The binder covered a largely nonpolar surface of a chemotaxis signal transduction protein from Pleurocapsales, formed by several strands, their neighboring loops and the end of a helix. All structures were computed rather than measured, and every change in binding is a prediction from the modelled interface.

Target sequence, possibly a single domain: MQAKPTISQFLSFSLTAQLQAMLPTEDLGEIIKIDPSQIVPIFDLLPSIMGVYNHRGDVLWVVDLALLLELEPLYKQNYYNSHNVLLIKKQNKILGLAVRQVGQLVLCKKGQIHHSAIKETTSKLSLCLMGEKSNPQGNTILALDGDQIVQLLTQI

Starting minibinder, 78 residues: MSEEEAKEAKEALKTLRDSYENPDKSSEEIIEEIKKKFPGLDEDSPFFKALAAIAFLREQGVKNPDNAVEILLEIKSN

A model of the two together, with the target as the first chain:
Amino acid sequence: MQAKPTISQFLSFSLTAQLQAMLPTEDLGEIIKIDPSQIVPIFDLLPSIMGVYNHRGDVLWVVDLALLLELEPLYKQNYYNSHNVLLIKKQNKILGLAVRQVGQLVLCKKGQIHHSAIKETTSKLSLCLMGEKSNPQGNTILALDGDQIVQLLTQI
Amino acid sequence: MSEEEAKEAKEALKTLRDSYENPDKSSEEIIEEIKKKFPGLDEDSPFFKALAAIAFLREQGVKNPDNAVEILLEIKSN
């Protein structure tokens, strides 16, 4: 049996007010909302780590994804709201990626993602970038690589 | 961080993991046991604070710390 999809499915989300991104839904588990007061903070471990959270009996590391990518930190963007957290499953690890706002499912046909669309952003964003999707109106959504996000957090 | 400190951190995390579901110990007792067993670990360090946070979640019903321990060890090793 062989089926190769010509359409890939992503979930979009905002990293900042000006920057949209997406991750393959095959890399995602759940989308949850976390009250900041329920995160046990761990200061000074890594700048992007907000802390740990009890998710249904498992420990979840909660990471400010924008900050991990050297962008404007979430705490400067959405100070008082519950966090939208994408659970990412890669490399036998589960992480919570806190994002500004969850978007929509995005269906991408072959060729709609261009690998060298963004130049000279941040070095960490560049490492995680699979490419970007543009439309005729010029709106851009960055396709991120879940494996690179996990590696960025757990490796130098 | 020295190789000695890295080995000590690994053993402290193993101790936390091994004690995590012990009904006869509070999370504070587990933390104090780790302090006694590994006096070279700085209790004010981010690593120790992370270890304590994982232990504290035990009291909120967390049963399996493995994901957190593995990630913390990988962070510490870098």
């Amino acid at each position: 049996m062989q089926a190769k999809p010509t359409i890939s499915q992503f979930l979009s989300f905002s990293l900042t007010a000006q920057l949209q991104a997406m991750l393959p839904t095959e890399d995602l588990g759940e989308i949850i909302k976390i009250d900041p007061s329920q995160i046990v903070p761990i200061f000074d471990l890594l700048p992007s780590i907000m802390g740990v959270y009890n998710h249904r009996g498992d420990v979840l590391w909660v990471v400010d994804l924008a900050l991990l990518l050297e962008l404007e930190p979430l705490y400067k963007q959405n100070y008082y709201n519950s966090h939208n957290v994408l659970l990412i499953k890669k490399q036998n690890k589960i992480l919570g990626l806190a994002v500004r706002q969850v978007g929509q499912l995005v269906l991408c046909k072959k060729g709609q993602i261009h690998h060298s669309a963004i130049k000279e952003t941040t070095s960490k964003l560049s490492l995680c970038l699979m490419g970007e999707k543009s439309n005729p109106q010029g709106n851009t959504i960055l396709a991120l690589d879940g494996d690179q996000i996990v590696q960025l957090l757990t490796q130098i | 961080m020295s190789e000695e400190e890295a080995k000590e951190a690994k053993e402290a995390l193993k101790t936390l993991r091994d004690s995590y579901e012990n009904p006869d110990k509070s999370s504070e007792e587990i933390i104090e046991e780790i302090k006694k067993k590994f006096p070279g670990l700085d209790e004010d360090s981010p690593f120790f604070k992370a270890l304590a946070a994982i232990a504290f979640l035990r009291e909120q019903g967390v049963k399996n710390p493995d994901n957190a321990v593995e990630i913390l060890l990988e962070i510490k090793s870098n």

The binder's third helix lay across target V40, I42, V52 and V59, the following loop ran past target G57, and the fourth helix covered target L45, W61 and K93. Each variant was made from the working design, the best so far, and compared with it. Mutated positions always refer to the binder.

Variant 1 changed Y to Q at position 20, in the first helix, where the tyrosine grazed target V59. The mutation was predicted to weaken binding. Glutamine made no lasting contact, and binder L72 and I75 both lost target L45, suggesting that the ring had helped position the binder's helices.

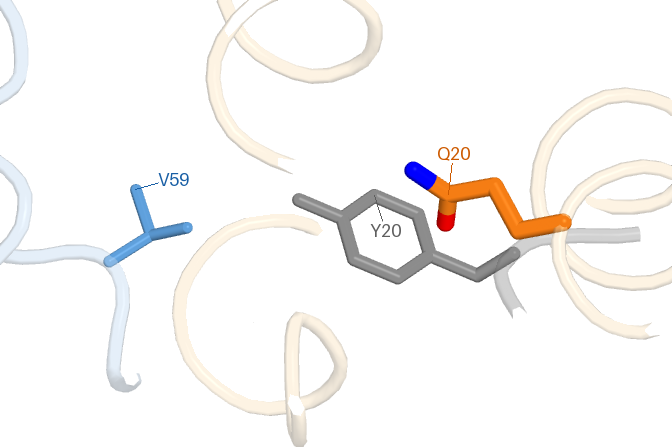
Y to Q at position 20 near target V59, with the old side chain gray, the new one orange and target residues blue. Only one of the repeated predictions is pictured each time, with dashes for its possible hydrogen bonds; a bond that most other predictions lack is treated as absent in the text.

Variant 2 combined F to Y at position 56, which rested on target V40, with K to R at position 63, whose backbone hydrogen-bonded to that of target G57. Predicted binding was essentially unchanged. Y56 and binder A53 both lost V40, at little apparent cost. R63 kept the backbone bond, which needs no particular side chain.

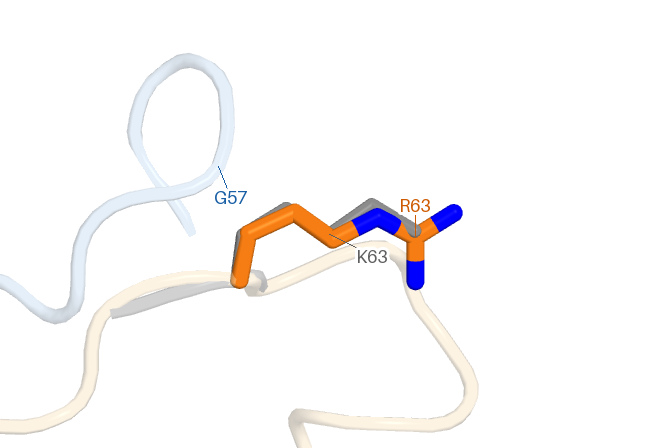
K to R at position 63 beside target G57.

Variant 3 changed N to E at position 64, a loop residue in marginal contact with target G57, D58 and V59. The modelled interface held level. Glutamate formed a backbone hydrogen bond with G57 and lay against D58, where like charges may have offset any gain.

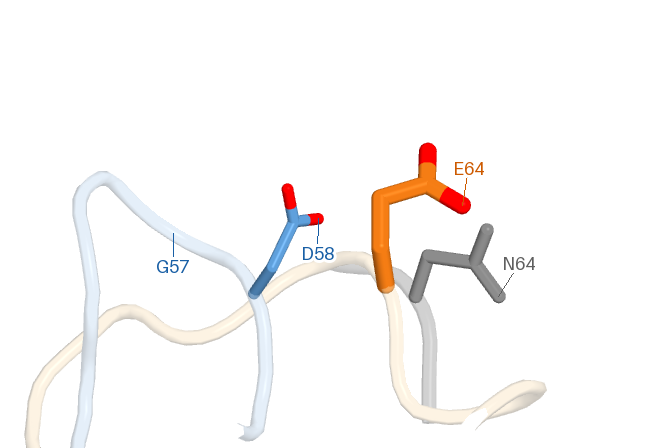
N to E at position 64 with target G57 and D58.

Variant 4 paired F to V at position 56, over target V40, with N to I at position 67, whose amide hydrogen-bonded to the backbone of target V59 and I94. Predicted binding stayed about the same. V56 only brushed V40, and I67 only brushed target N92, K93 and I94, so the original contacts seemed dispensable in this setting.

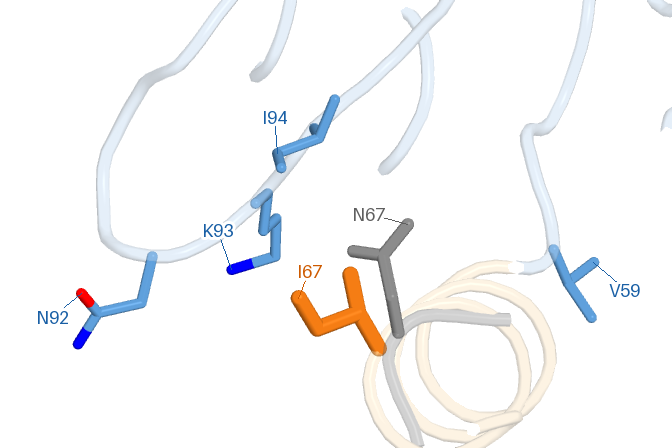
N to I at position 67 among target V59, N92, K93 and I94.

Variant 5 changed G to A at position 61, in the loop after the third helix, where glycine lightly touched target N54 and G57. The modelled interface deteriorated sharply, and the binder could not be placed reliably. Glycine allows backbone angles that alanine disfavors, and this turn may have required them.

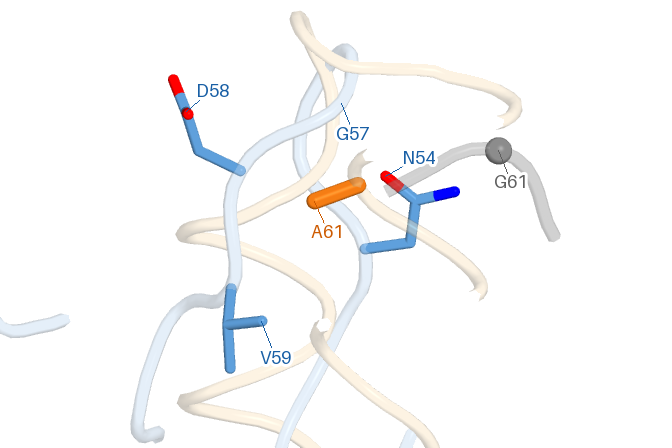
G to A at position 61, laid onto the earlier design's pose, with target N54, G57, D58 and V59.

Variant 6 changed P to K at position 46, where proline sat against target D44 and L45 early in the third helix. This was predicted to weaken binding, and the docking became uncertain. The compact, rigid ring probably suited the spot better than a flexible lysine, despite the nearby acid.

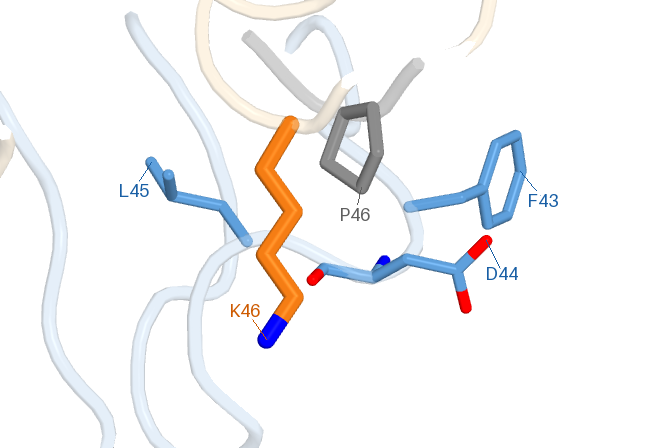
P to K at position 46 facing target F43, D44 and L45.

Variant 7 changed D to G at position 42, a loop residue with no persistent target contact. The modelled interface improved, and this became the working design. Glycine also stayed clear of the target, but binder K49 gained a salt bridge with target D44, and binder N64 a backbone hydrogen bond with target G57. The effect was presumably indirect, perhaps through a more flexible loop.

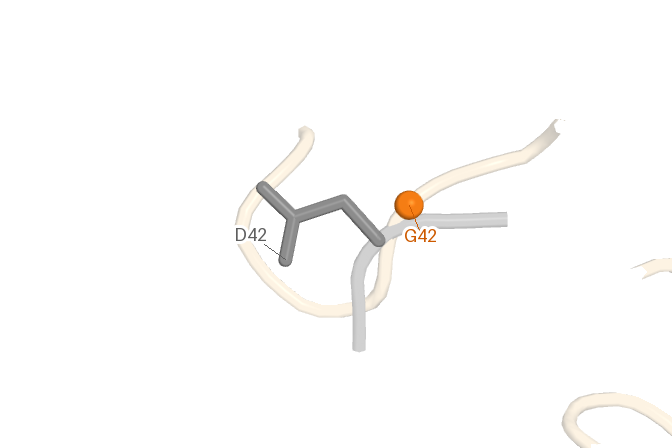
D to G at position 42, with no target residue close enough to be drawn.

Variant 8 joined A to S at position 53, nestled against target V40 and I42, with N to D at position 64, backbone-bonded to target G57. Predicted binding weakened greatly, leaving no dependable placement. A hydroxyl on a nonpolar patch or an acid beside target D58 could have been responsible, although glutamate had been tolerated at position 64.

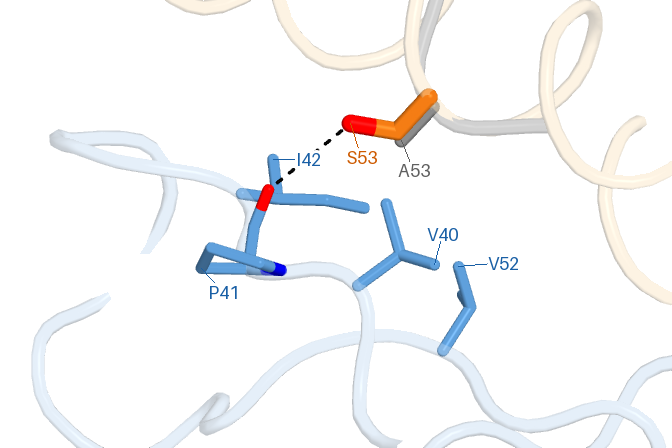
A to S at position 53 with target V40, P41, I42 and V52.

Variant 9 changed L to M at position 72, where leucine bridged target L45 and W61 from the fourth helix. The modelled interface deteriorated. Methionine kept W61 but lost L45, suggesting that leucine's shape was needed to reach both.

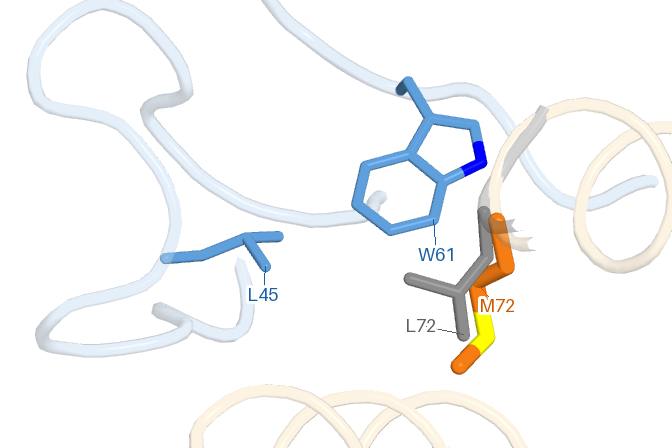
L to M at position 72 with target L45 and W61.

Variant 10 changed K to V at position 49, the third-helix lysine paired with target D44. There was no appreciable change in predicted binding. Valine made no stable contact, and binder N64 lost its bond to target G57. Neither that bond nor the salt bridge therefore appeared essential.

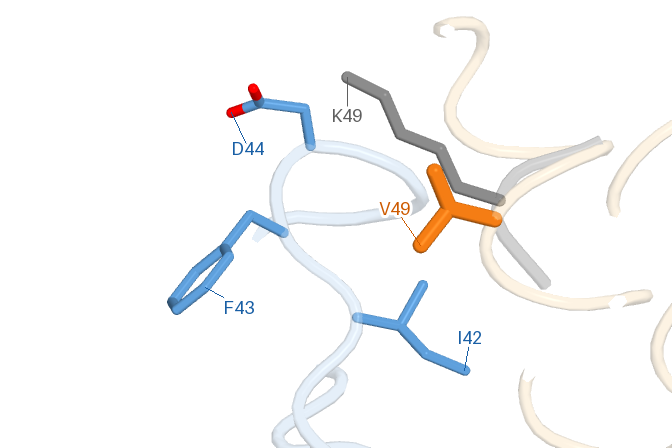
K to V at position 49 near target I42, F43 and D44.

Variant 11 combined Y to F at position 20, then out of regular contact with the target, and A to G at position 53, against target V40 and I42. The pair was predicted to strengthen binding, and both mutations entered the working design. F20 remained off the interface, while G53 skimmed target V40, I42 and V52. Binder I54 gained target V59 and binder N67 settled against target I94, although the salt bridge from binder K49 disappeared. Removing a methyl group may have let the helix sit closer, but neither mutation was tested alone.

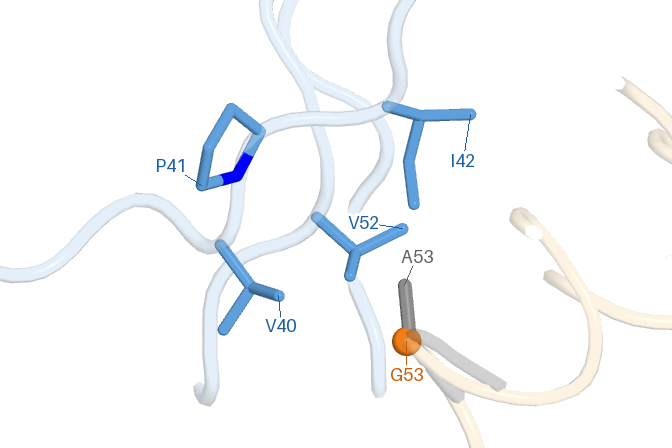
A to G at position 53 with target V40, P41, I42 and V52.

Variant 12 paired L to F at position 57, surrounded by target V40, V52, Y53 and V59, with N to A at position 64, backbone-bonded to target G57. The modelled interface deteriorated severely, and no credible arrangement emerged. The ring may have overfilled a site fitted to leucine, though the loop mutation could also have contributed.

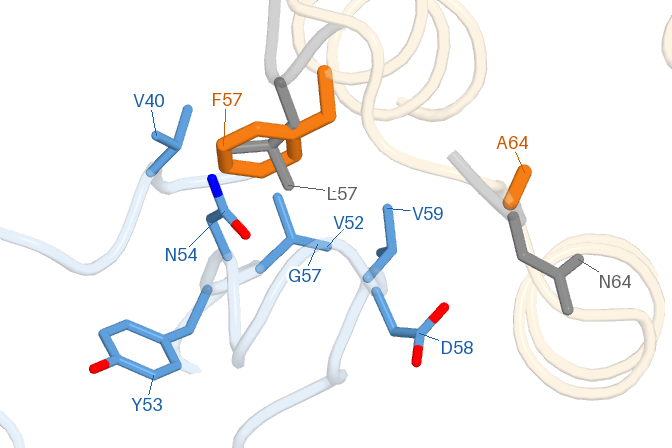
L to F at position 57 and N to A at position 64 with target V40, V52, Y53, N54, G57, D58 and V59.

Variant 13 changed F to M at position 56, on target V40, and Q to K at position 60, at the fringe of target N54. Together they were predicted to weaken binding. M56 lost V40, while K60 made a backbone hydrogen bond to N54. Since losing V40 had been tolerated earlier, these contacts did not explain the decline.

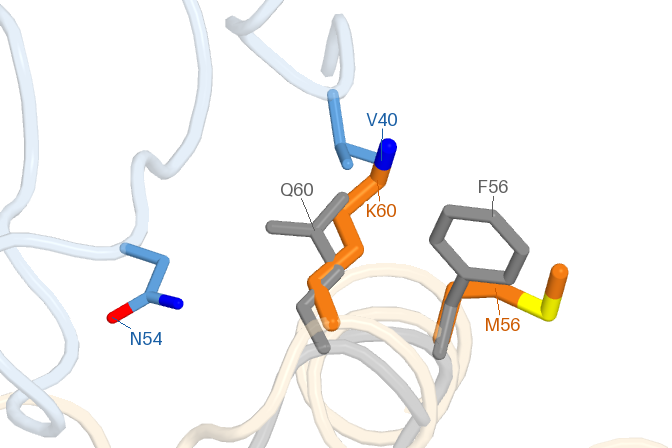
F to M at position 56 and Q to K at position 60 with target V40 and N54.

Variant 14 changed I to Y at position 75, late in the fourth helix, where isoleucine contacted target L45 and L46. Predicted binding fell steeply, and the binder's position was left in doubt. A large ring with a polar tip probably fitted this aliphatic site poorly.

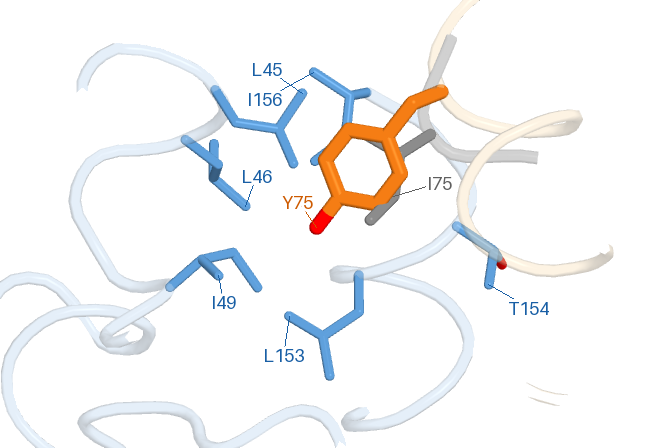
I to Y at position 75 among target L45, L46, I49, L153, T154 and I156.

Variant 15 changed I to L at position 75, again at the contact with target L45 and L46. The modelled interface deteriorated greatly. Leucine kept L45 but exchanged L46 for target I49 and L153, and binder K49 regained its salt bridge. As even an isomer was so costly, the site seemed to select for isoleucine's shape.

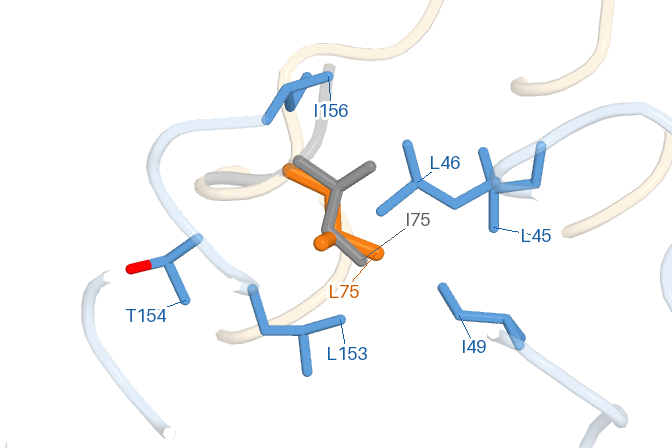
I to L at position 75 among target L45, L46, I49, L153, T154 and I156.

Variant 16 combined E to K at position 70, which had no regular target partner, with L to I at position 72, between target L45 and W61. Much weaker binding was predicted. K70 hydrogen-bonded to the backbone of target N92, and binder K49, N64 and N67 gained polar contacts. However, I72 lost L45, as methionine had, binder A68 lost its backbone bond to W61, and binder I75 lost target L46. The new bonds apparently could not compensate for a poorly seated fourth helix, though the two mutations were not separated.

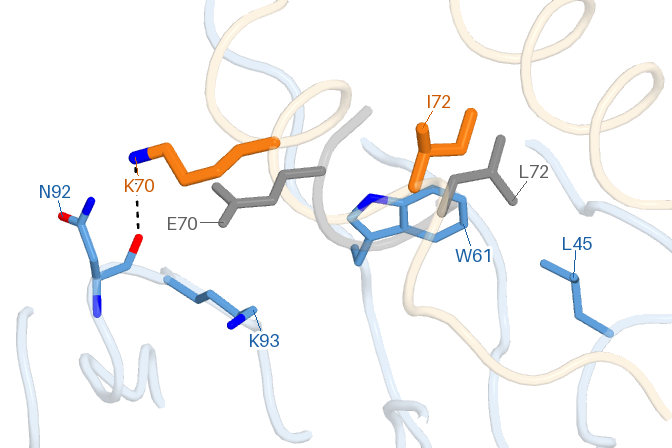
L to I at position 72 and E to K at position 70 with target L45, W61, N92 and K93.

Variant 17 paired K to I at position 49, then grazing target I42, with N to L at position 67, which lay against target I94 and hydrogen-bonded to its backbone. The modelled interface deteriorated markedly. Binder I49 contacted I42, and L67 contacted target K93 and I94 without the hydrogen bond, while binder A68 no longer rested on target W61. Nonpolar residues had been tolerated at both positions, so a shift of the fourth helix was a likelier cause than lost polarity alone.

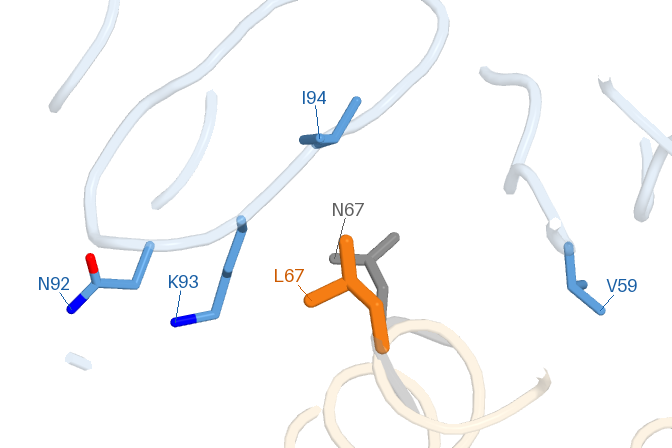
N to L at position 67 with target V59, N92, K93 and I94.

Variant 18 changed V to A at position 62, a loop residue touching target N54, G57, D58 and V59. This was predicted to strengthen binding greatly, and the mutation was kept. Alanine retained only N54, but binder L57 also reached N54, and binder N64 moved against D58 and hydrogen-bonded to it. The smaller side chain probably let the loop settle closer.

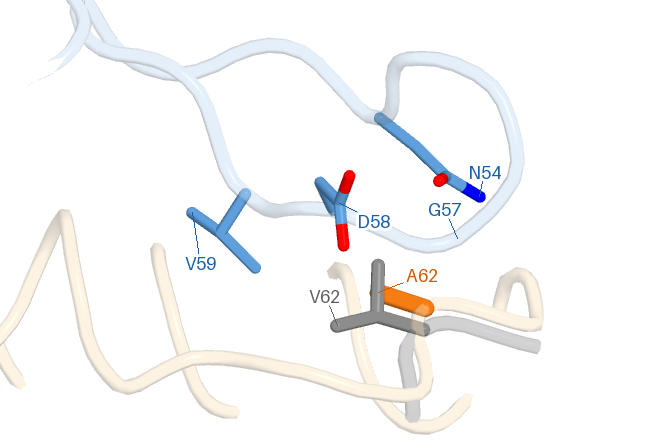
V to A at position 62 with target N54, G57, D58 and V59.

Variant 18 was the best design overall, carrying Y to F at position 20, D to G at 42, A to G at 53 and V to A at 62. Its interface was modelled with confidence, and its predicted binding was far stronger than at the start.

Final sequence: MSEEEAKEAKEALKTLRDSFENPDKSSEEIIEEIKKKFPGLGEDSPFFKALAGIAFLREQGAKNPDNAVEILLEIKSN

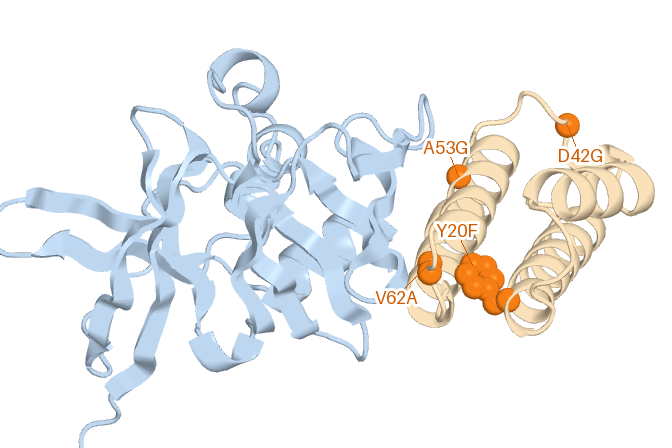
The final complex, with the target pale blue, the binder pale orange and side chains that differ from the start as orange spheres.

The predictions favored closely fitted nonpolar side chains on the binder: proline at 46 against target D44 and L45, leucine at 72 across target L45 and W61, and isoleucine at 75 on target L45 and L46. Leucine at 57, beside target V52 and V59, also appeared central, though it was never mutated alone. Binder A68 and I71 on target W61, and the salt bridge from binder E74 to target K93, were present at both start and finish but went untested.

Along target N54 to V59, the predictions favored a compact binder loop, with glycine at 61, alanine at 62 and hydrogen bonds from positions 63 and 64. Away from the interface, they favored glycine at 42 and an aromatic ring at 20, the phenylalanine there arriving together with glycine at 53. Positions 49, 56 and 63 tolerated some substitutions. The changes to avoid were added bulk at 61 and probably 57, reshaped side chains at 46, 72 or 75, and new polar contacts gained at the expense of nonpolar fit.